Researcher: The target is the toxin HicA: MDKKEIINKLTNNNKNIKYSYFCNIIESFGFVCKRQRGSHRIYSRIGISELINIQNVNGEVKPYQVKQFLYLVNKYNLEE

The starting binder is a nanobody, numbered sequentially along its chain: DVQLVESGGGLVQPGGSLRLSCAASGDISNVITTGWYRQAPGKQRELVATIFKDGFIVYADSVKGRFTISRDNAKNTVYLQMNSLRPEDTAVYYCNALIILNDGSIRDYWGQGTLVTVSS

A model of the two together, with the target as the first chain:
């Protein structure tokens, strides 16, 4: 699935997103897991000063975490 | 709209302490992150500390153990306690907040900055 399709899918539905699936998406956009503490992973990417915090809540991520990711994708034009 | 106002900067000797404050006004009901960045002359702006919506806190490696970020929700204020200051901490410190607006869009907001100078 290309990045544009992923972005469209997440934009249309940011609820009930599986944790492992979302982490794989973030990594496919060039983010690297810098730290994992308990249920949290902290991701960073070269050239982006903001960090992404992903919390595993019963196997899913919170909708605001999906929104934050999409915000960074748009701000930094990460879809290509 | 949202405004962020920093205060507490100044001149301090190496090894000293300062406490920065960031007062927020406006519609701040749905904050994703709030925190501090700094920019030294000739350098890029860098993250210092951030608090995420779920309360999780991250520090830059260069300040871990010396700086503490905290929030007073009653005052809509975020603090940065800076201890054991070094000349390398000299920078303009900016408050930042990432907020979900009522229309569902996301905006980041920046204060004007407060200068911290660490020098003998």
């Amino acid at each position: 699935m290309d990045k544009k399709e992923i972005i469209n899918k997440l934009t249309n539905n940011n609820k009930n997103i599986k944790y492992s699936y979302f982490c794989n998406i973030i990594e496919s956009f060039g983010f690297v897991c810098k730290r994992q503490r308990g249920s949290h992973r902290i991701y960073s990417r070269i050239g982006i000063s903001e960090l992404i915090n992903i919390q595993n809540v019963n196997g899913e991520v919170k909708p605001y975490q999906v929104k934050q990711f999409l915000y960074l994708v748009n701000k930094y034009n990460l879809e290509e | 709209d949202v405004q962020l106002v920093e205060s507490g900067g100044g001149l301090v000797q190496p090894g000293g302490s300062l406490r920065l404050s960031c007062a927020a006004s406006g519609d701040i009901s749905n904050v994703i992150t709030t925190g501090w960045y700094r920019q030294a002359p000739g350098k890029q702006r860098e993250l210092v500390a951030t608090i995420f919506k779920d309360g999780f806190i991250v520090y830059a490696d260069s300040v871990k153990g010396r700086f503490t970020i905290s929030r007073d929700n009653a005052k809509n204020t975020v603090y940065l306690q800076m201890n054991s200051l070094r000349p390398e901490d000299t920078a303009v410190y900016y408050c930042n907040a990432l907020i979900i607006l009522n229309d569902g869009s996301i905006r980041d907001y920046w204060g004007q900055g407060t200068l911290v100078t660490v020098s003998s």

Modeller: All structures and binding changes here are computed predictions, not measurements.

Researcher: The binder's Phe56, in CDR2, rests against the target's His40, Ile42 and Asn53, while its framework Tyr59 grazes target Arg35. Is predicted binding better with aspartate in place of Phe56 and arginine in place of Tyr59?

Modeller: No, far worse, and no reliable binding pose emerges. Losing the aromatic packing is a plausible cause, but either substitution could be responsible.

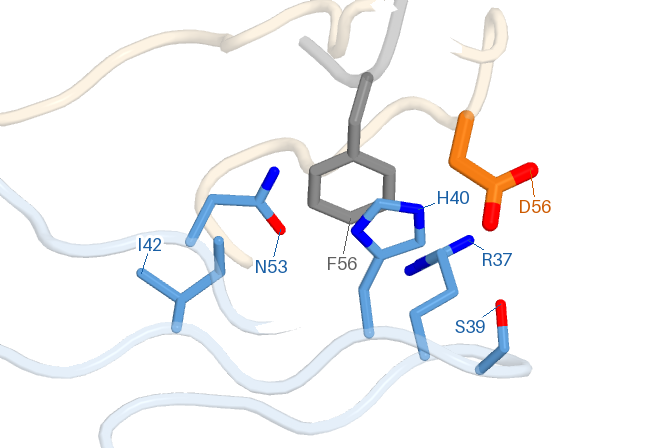
Aspartate (orange) in place of Phe56 (gray), with target residues including His40, Ile42 and Asn53 in blue. Only one of the repeated predictions is pictured each time, with dashes for its possible hydrogen bonds; the text counts only contacts that most of the models share.

Researcher: Binder Lys53 touches target Tyr64. In CDR3, Asp108 hydrogen-bonds to target Tyr71 and forms a salt bridge with target Lys75, near the target's like-charged Glu50. How does isoleucine in place of Lys53, with glutamate in place of Asp108, stack up against the running best?

Modeller: Roughly level in predicted binding. Both positions keep their contacts, suggesting that packing against Tyr64 needs no positive charge. Neither substitution is kept.

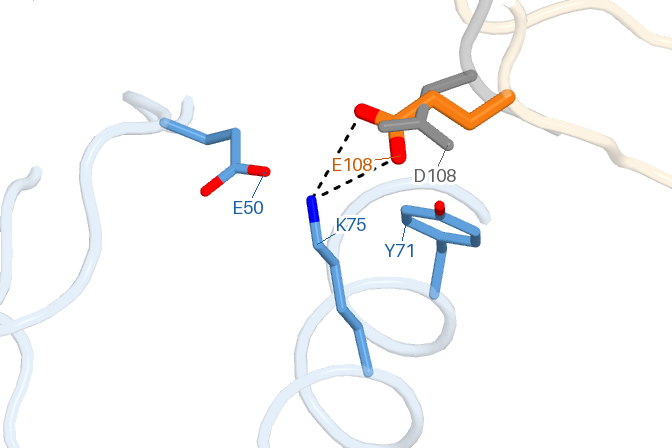
Glutamate in place of Asp108, with target Glu50, Tyr71 and Lys75.

Researcher: Ile32, in the binder's CDR1, lies against target Tyr64 and Gln68. Is tyrosine in place of Ile32 predicted to be an improvement?

Modeller: No, a step backward, with no dependable pose. The ring may be too bulky beside that target helix.

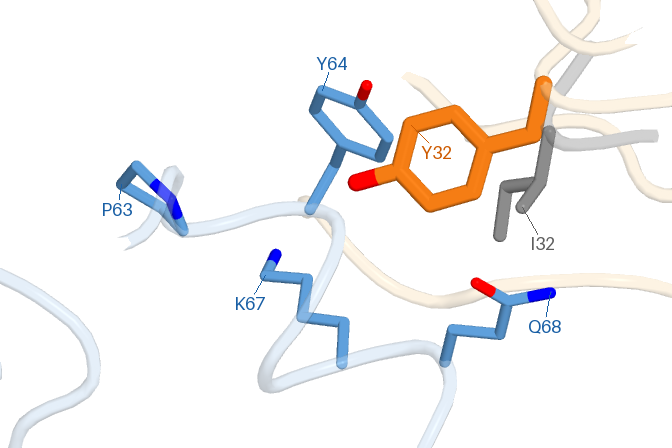
Tyrosine in place of Ile32, with target Tyr64, Lys67 and Gln68.

Researcher: Asp54, in CDR2, hydrogen-bonds to target His40 and Asn53. Is a variant with asparagine in place of Asp54 worth synthesizing for tighter binding?

Modeller: No, it is predicted to bind far worse, and its placement is uncertain. Asparagine is similar in shape but neutral, so the charge probably matters.

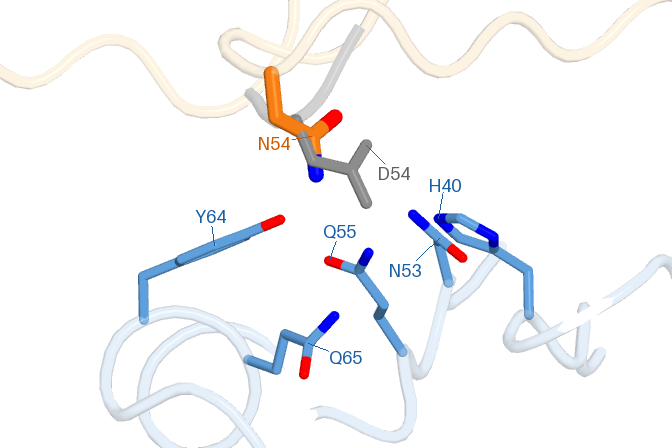
Asparagine in place of Asp54, overlaid on the earlier pose, with target His40 and Asn53.

Researcher: With glutamine in place of Asp54, facing those same partners, is modelled binding better or not?

Modeller: It's far worse, again without a trustworthy pose. Extra reach apparently cannot make up for the missing carboxylate.

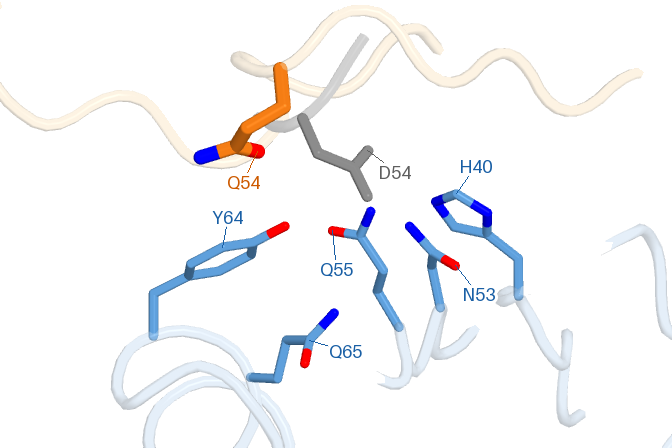
Glutamine in place of Asp54, overlaid on the earlier pose, with target His40 and Asn53.

Researcher: Binder Lys53 meets target Tyr64, and binder Phe56 covers target His40, Ile42 and Asn53. How does glutamate in place of Lys53, plus glycine in place of Phe56, compare with the running best?

Modeller: Far behind in the prediction, with no clear docking. Both variants lacking the Phe56 ring fare badly, though neither isolates its loss.

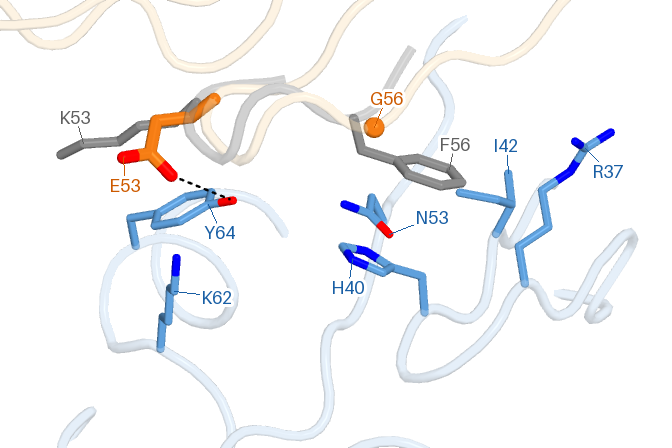
Glutamate in place of Lys53 and glycine in place of Phe56, with target His40, Ile42, Asn53 and Tyr64.

Researcher: Back at the binder's link to target His40 and Asn53, is threonine in place of Asp54 a predicted improvement?

Modeller: No, a large step backward, and the pose is unresolved. A hydroxyl serves no better than an amide, which again points to the negative charge.

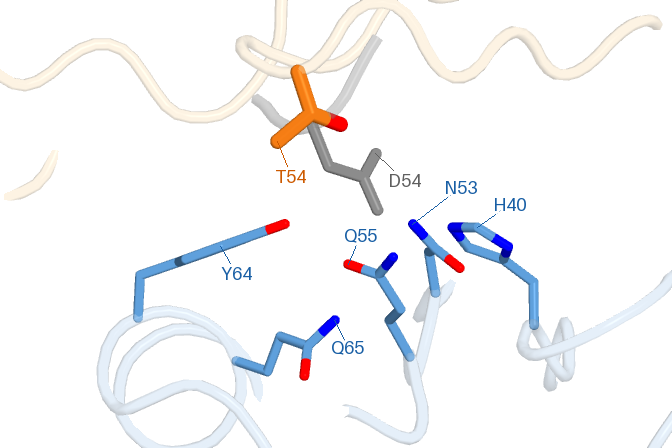
Threonine in place of Asp54, overlaid on the earlier pose, with target His40 and Asn53.

Researcher: Ile106, in CDR3, sits against target Lys67 and Tyr71. Is valine in place of Ile106 worth making?

Modeller: Likely yes: predicted binding improves, and this becomes the running best. Valine touches the same residues, so the contacts don't explain the gain.

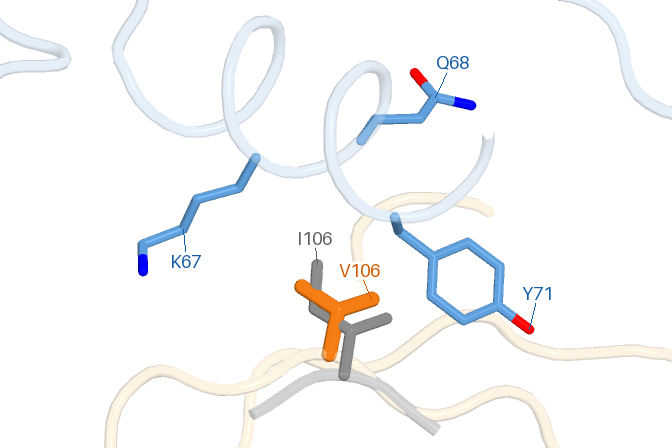
Valine in place of Ile106, with target Lys67, Gln68 and Tyr71.

Researcher: Phe52, in CDR2, presses on target Leu51, Ile52 and Asn53. Is binding expected to be better with tryptophan in place of Phe52?

Modeller: No, far worse, with no reliable pose. The larger ring may be hard to accommodate in this version of the binder.

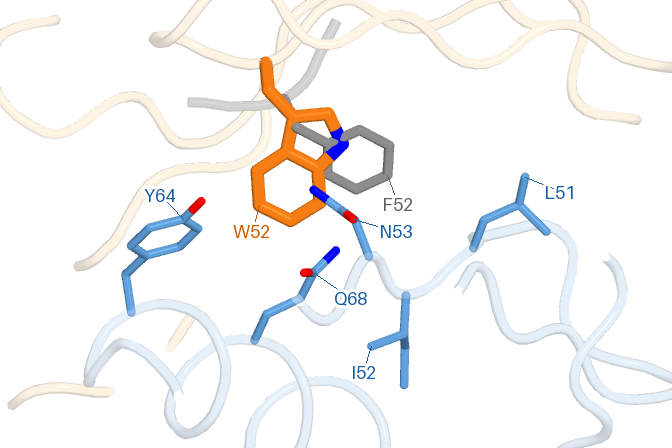
Tryptophan in place of Phe52, overlaid on the earlier pose, with target Leu51, Ile52 and Asn53.

Researcher: Thr33, in CDR1, only brushes target Gln68. Where does asparagine in place of Thr33 stand against the running best?

Modeller: Behind it, as modelled. Asparagine makes no consistent target contact. Threonine's branched side chain may help shape the loop.

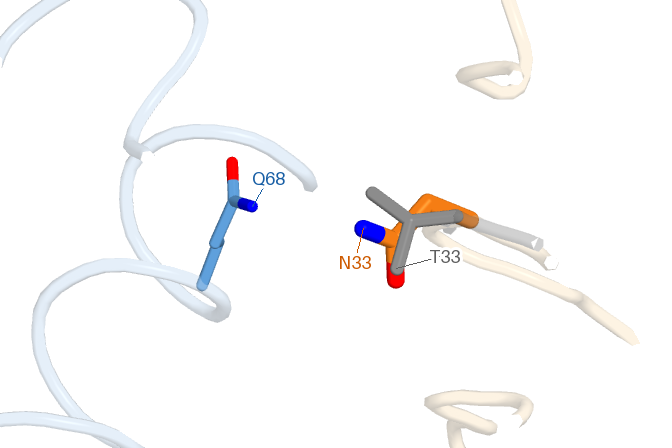
Asparagine in place of Thr33, with target Gln68.

Researcher: Binder Ile32 contacts target Tyr64 and Gln68. Is glutamine in place of Ile32 predicted to improve on the running best?

Modeller: No, roughly equal, so it isn't kept. Glutamine retains only Tyr64, and the pose shifts. Binder Leu98 and Val106 now reach target Tyr64, while binder Lys53 leaves it and other packing is lost. The gains and losses may cancel.

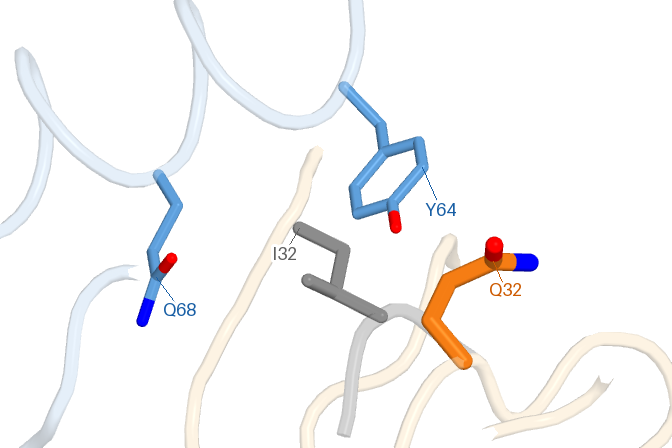
Glutamine in place of Ile32, with target Tyr64 and Gln68.

Researcher: Given binder Thr33's faint contact with target Gln68, is histidine in place of Thr33 worth synthesizing?

Modeller: No, it is expected to bind worse. Histidine still only skims Gln68, and binder Tyr37 loses contact with target Ser49. The added bulk seems to buy nothing.

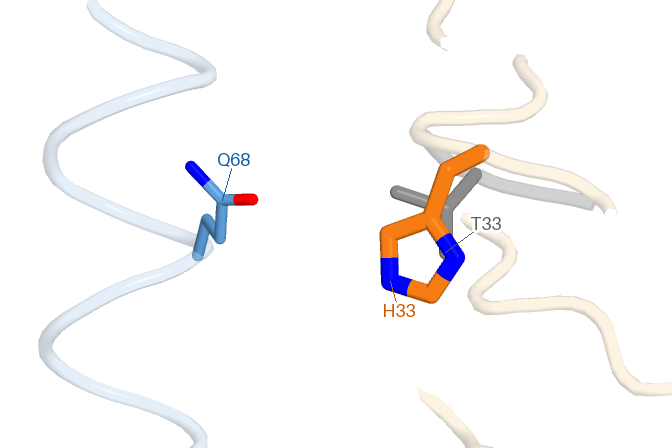
Histidine in place of Thr33, with target Gln68.

Researcher: Binder Asp108 engages target Tyr71 and Lys75, close to target Glu50. Is predicted binding better with glutamate in place of Asp108 on its own?

Modeller: Better, yes, and it joins Val106 in the running best. Its contacts are unchanged, but binder Asp54 gains a backbone hydrogen bond with target Tyr64, and binder Tyr37 leaves target Ser49. The longer acid may let the binder settle differently. The earlier level result came with Ile53 and Ile106 in the binder, and either might have masked the benefit.

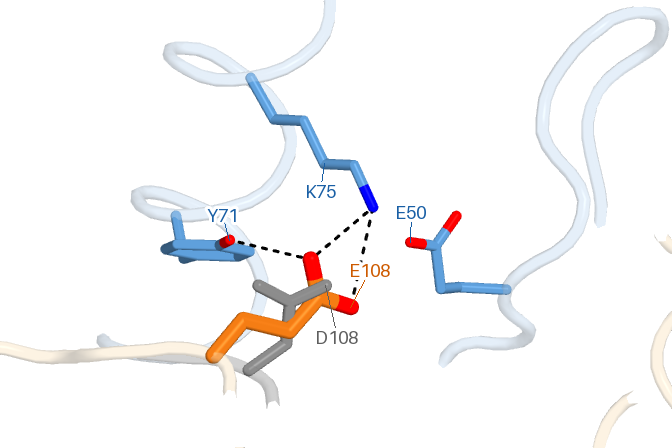
Glutamate in place of Asp108, with target Glu50, Tyr71 and Lys75.

Researcher: That Glu108 hydrogen-bonds to target Tyr71 and pairs with target Lys75. How does tyrosine in place of Glu108 stack up?

Modeller: Roughly level by prediction, so glutamate stays. In a shifted pose, tyrosine lies against target Glu50, Gln68, Tyr71 and Leu72, hydrogen-bonding to Gln68 and the target's Leu51 backbone. That may offset losses that include the salt bridge and binder Asp54's bond to target Asn53.

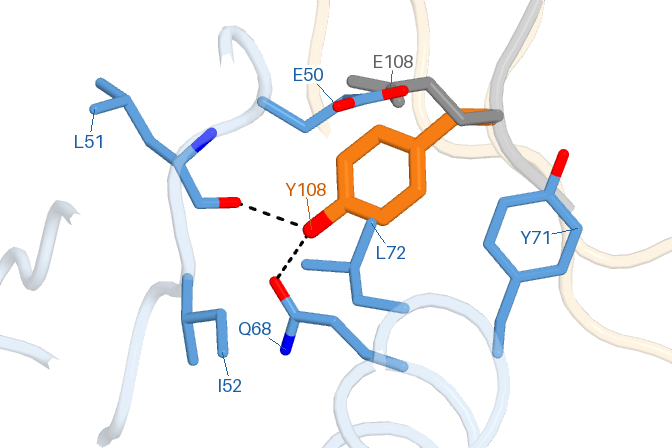
Tyrosine in place of Glu108, with the old binder overlaid on the new pose beside target Glu50, Leu51, Gln68, Tyr71 and Leu72.

Researcher: Framework Val58 contacts target Ile42 and Leu51, and CDR3's Gly104 makes a backbone hydrogen bond with target Lys67. Is glycine in place of Val58, with aspartate in place of Gly104, a predicted improvement?

Modeller: Yes, and both carry forward. Asp104 keeps the backbone bond and adds a salt bridge to Lys67, while Gly58 hardly reaches Leu51. The charge pair could help, as could the freed space, but their effects can't be separated.

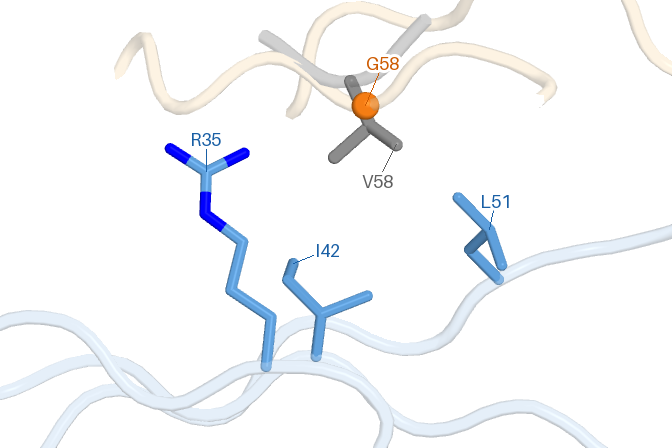
Glycine in place of Val58, with target Arg35, Ile42 and Leu51.

Researcher: Leu98, in CDR3, nestles against target Gln68 and Tyr71. Is phenylalanine in place of Leu98 worth making for tighter binding?

Modeller: No, predicted binding is far worse. The ring keeps Tyr71 but trades Gln68 for target Glu50 and Leu72. Leucine's shape probably fits this helix face better.

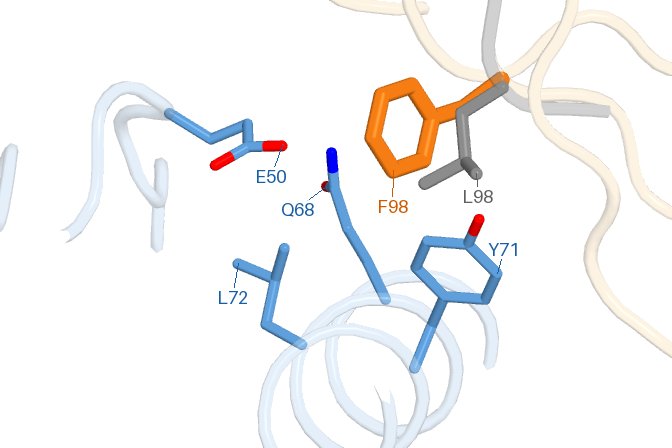
Phenylalanine in place of Leu98, with target Glu50, Gln68, Tyr71 and Leu72.

Researcher: Binder Ile32 still leans on target Tyr64 and Gln68. Is computed binding better with serine in place of Ile32?

Modeller: No, far worse. Serine touches and hydrogen-bonds to Gln68 but loses Tyr64. Target Lys67 also loses its backbone bond with binder Asp104 and its packing with binder Val106. Serine is probably too small to cover this patch.

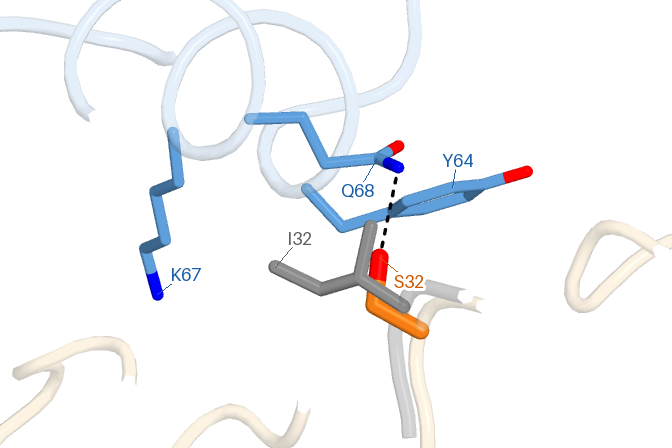
Serine in place of Ile32, with target Tyr64, Lys67 and Gln68.

Researcher: At that same patch, how does aspartate in place of Ile32 compare with the running best?

Modeller: It is predicted to fall far behind, with no dependable pose. A short, charged side chain likely packs poorly against target Tyr64.

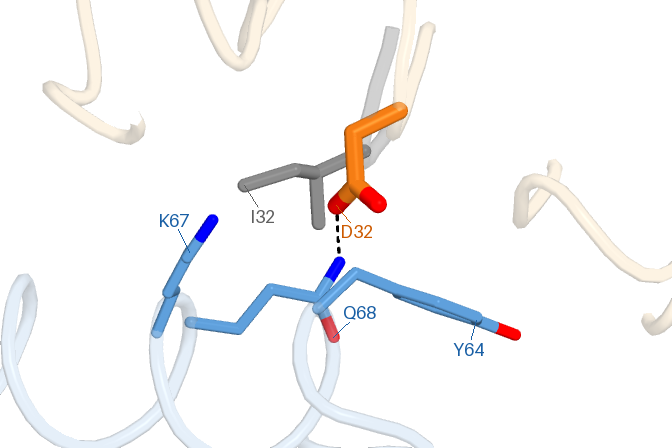
Aspartate in place of Ile32, with target Tyr64, Lys67 and Gln68.

Researcher: Binder Phe52 now touches target Ile42, Leu51, Ile52 and Asn53. Is tryptophan in place of Phe52 predicted to improve on this running best?

Modeller: Yes, an improvement, and it is kept. Tryptophan holds those contacts and adds a hydrogen bond to target Gln68, which phenylalanine's ring cannot offer, though binder Asp54 loses its bond to target Asn53. The same substitution was far worse before the binder acquired Glu108, Gly58 and Asp104. Perhaps Gly58 makes room, but no variant tests that alone.

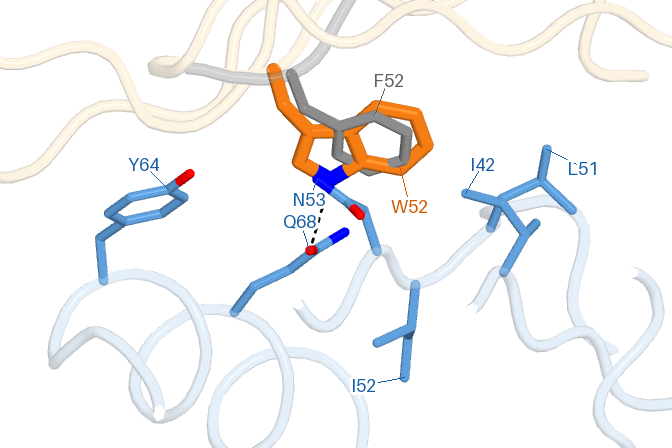
Tryptophan in place of Phe52, with target Ile42, Leu51, Ile52, Asn53 and Gln68.

Researcher: Which design is best overall?

Modeller: The one with Trp52, Gly58, Asp104, Val106 and Glu108. It has a confidently modelled interface and is predicted to bind far better than the start: DVQLVESGGGLVQPGGSLRLSCAASGDISNVITTGWYRQAPGKQRELVATIWKDGFIGYADSVKGRFTISRDNAKNTVYLQMNSLRPEDTAVYYCNALIILNDDSVREYWGQGTLVTVSS

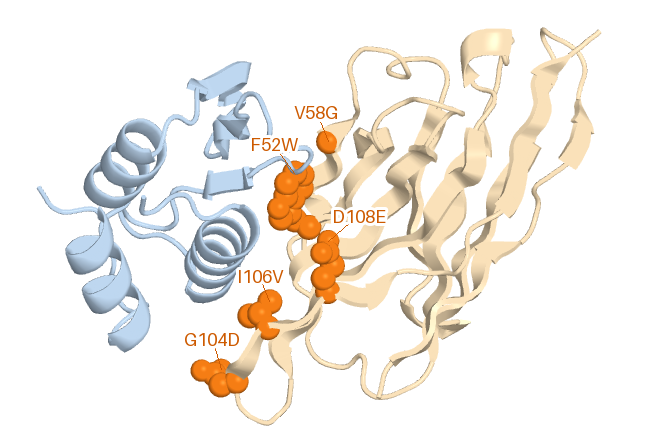
The final complex, with the target pale blue, the binder pale orange and side chains that differ from the start as orange spheres.

Researcher: What does HicA want from a binder?

Modeller: Around the target's His40, Ile42, Leu51 and Asn53, the predictions favor a CDR2 with aromatic rings at 52 and 56 and aspartate at 54. Tryptophan at 52 depends on its surroundings, helping only in the binder that already has Gly58, Asp104 and Glu108.

Along the target helix from Tyr64 to Lys75, they favor the binder's moderately sized aliphatic Ile32, Leu98 and Val106, with acids at 104 and 108 facing the target's lysines. Glutamine at binder position 32 and tyrosine at 108 are tolerated without gain.

In the binder, they argue against neutral replacements for Asp54, against tyrosine, serine or aspartate at 32, asparagine or histidine at 33 and phenylalanine at 98, and probably against removing the Phe56 ring.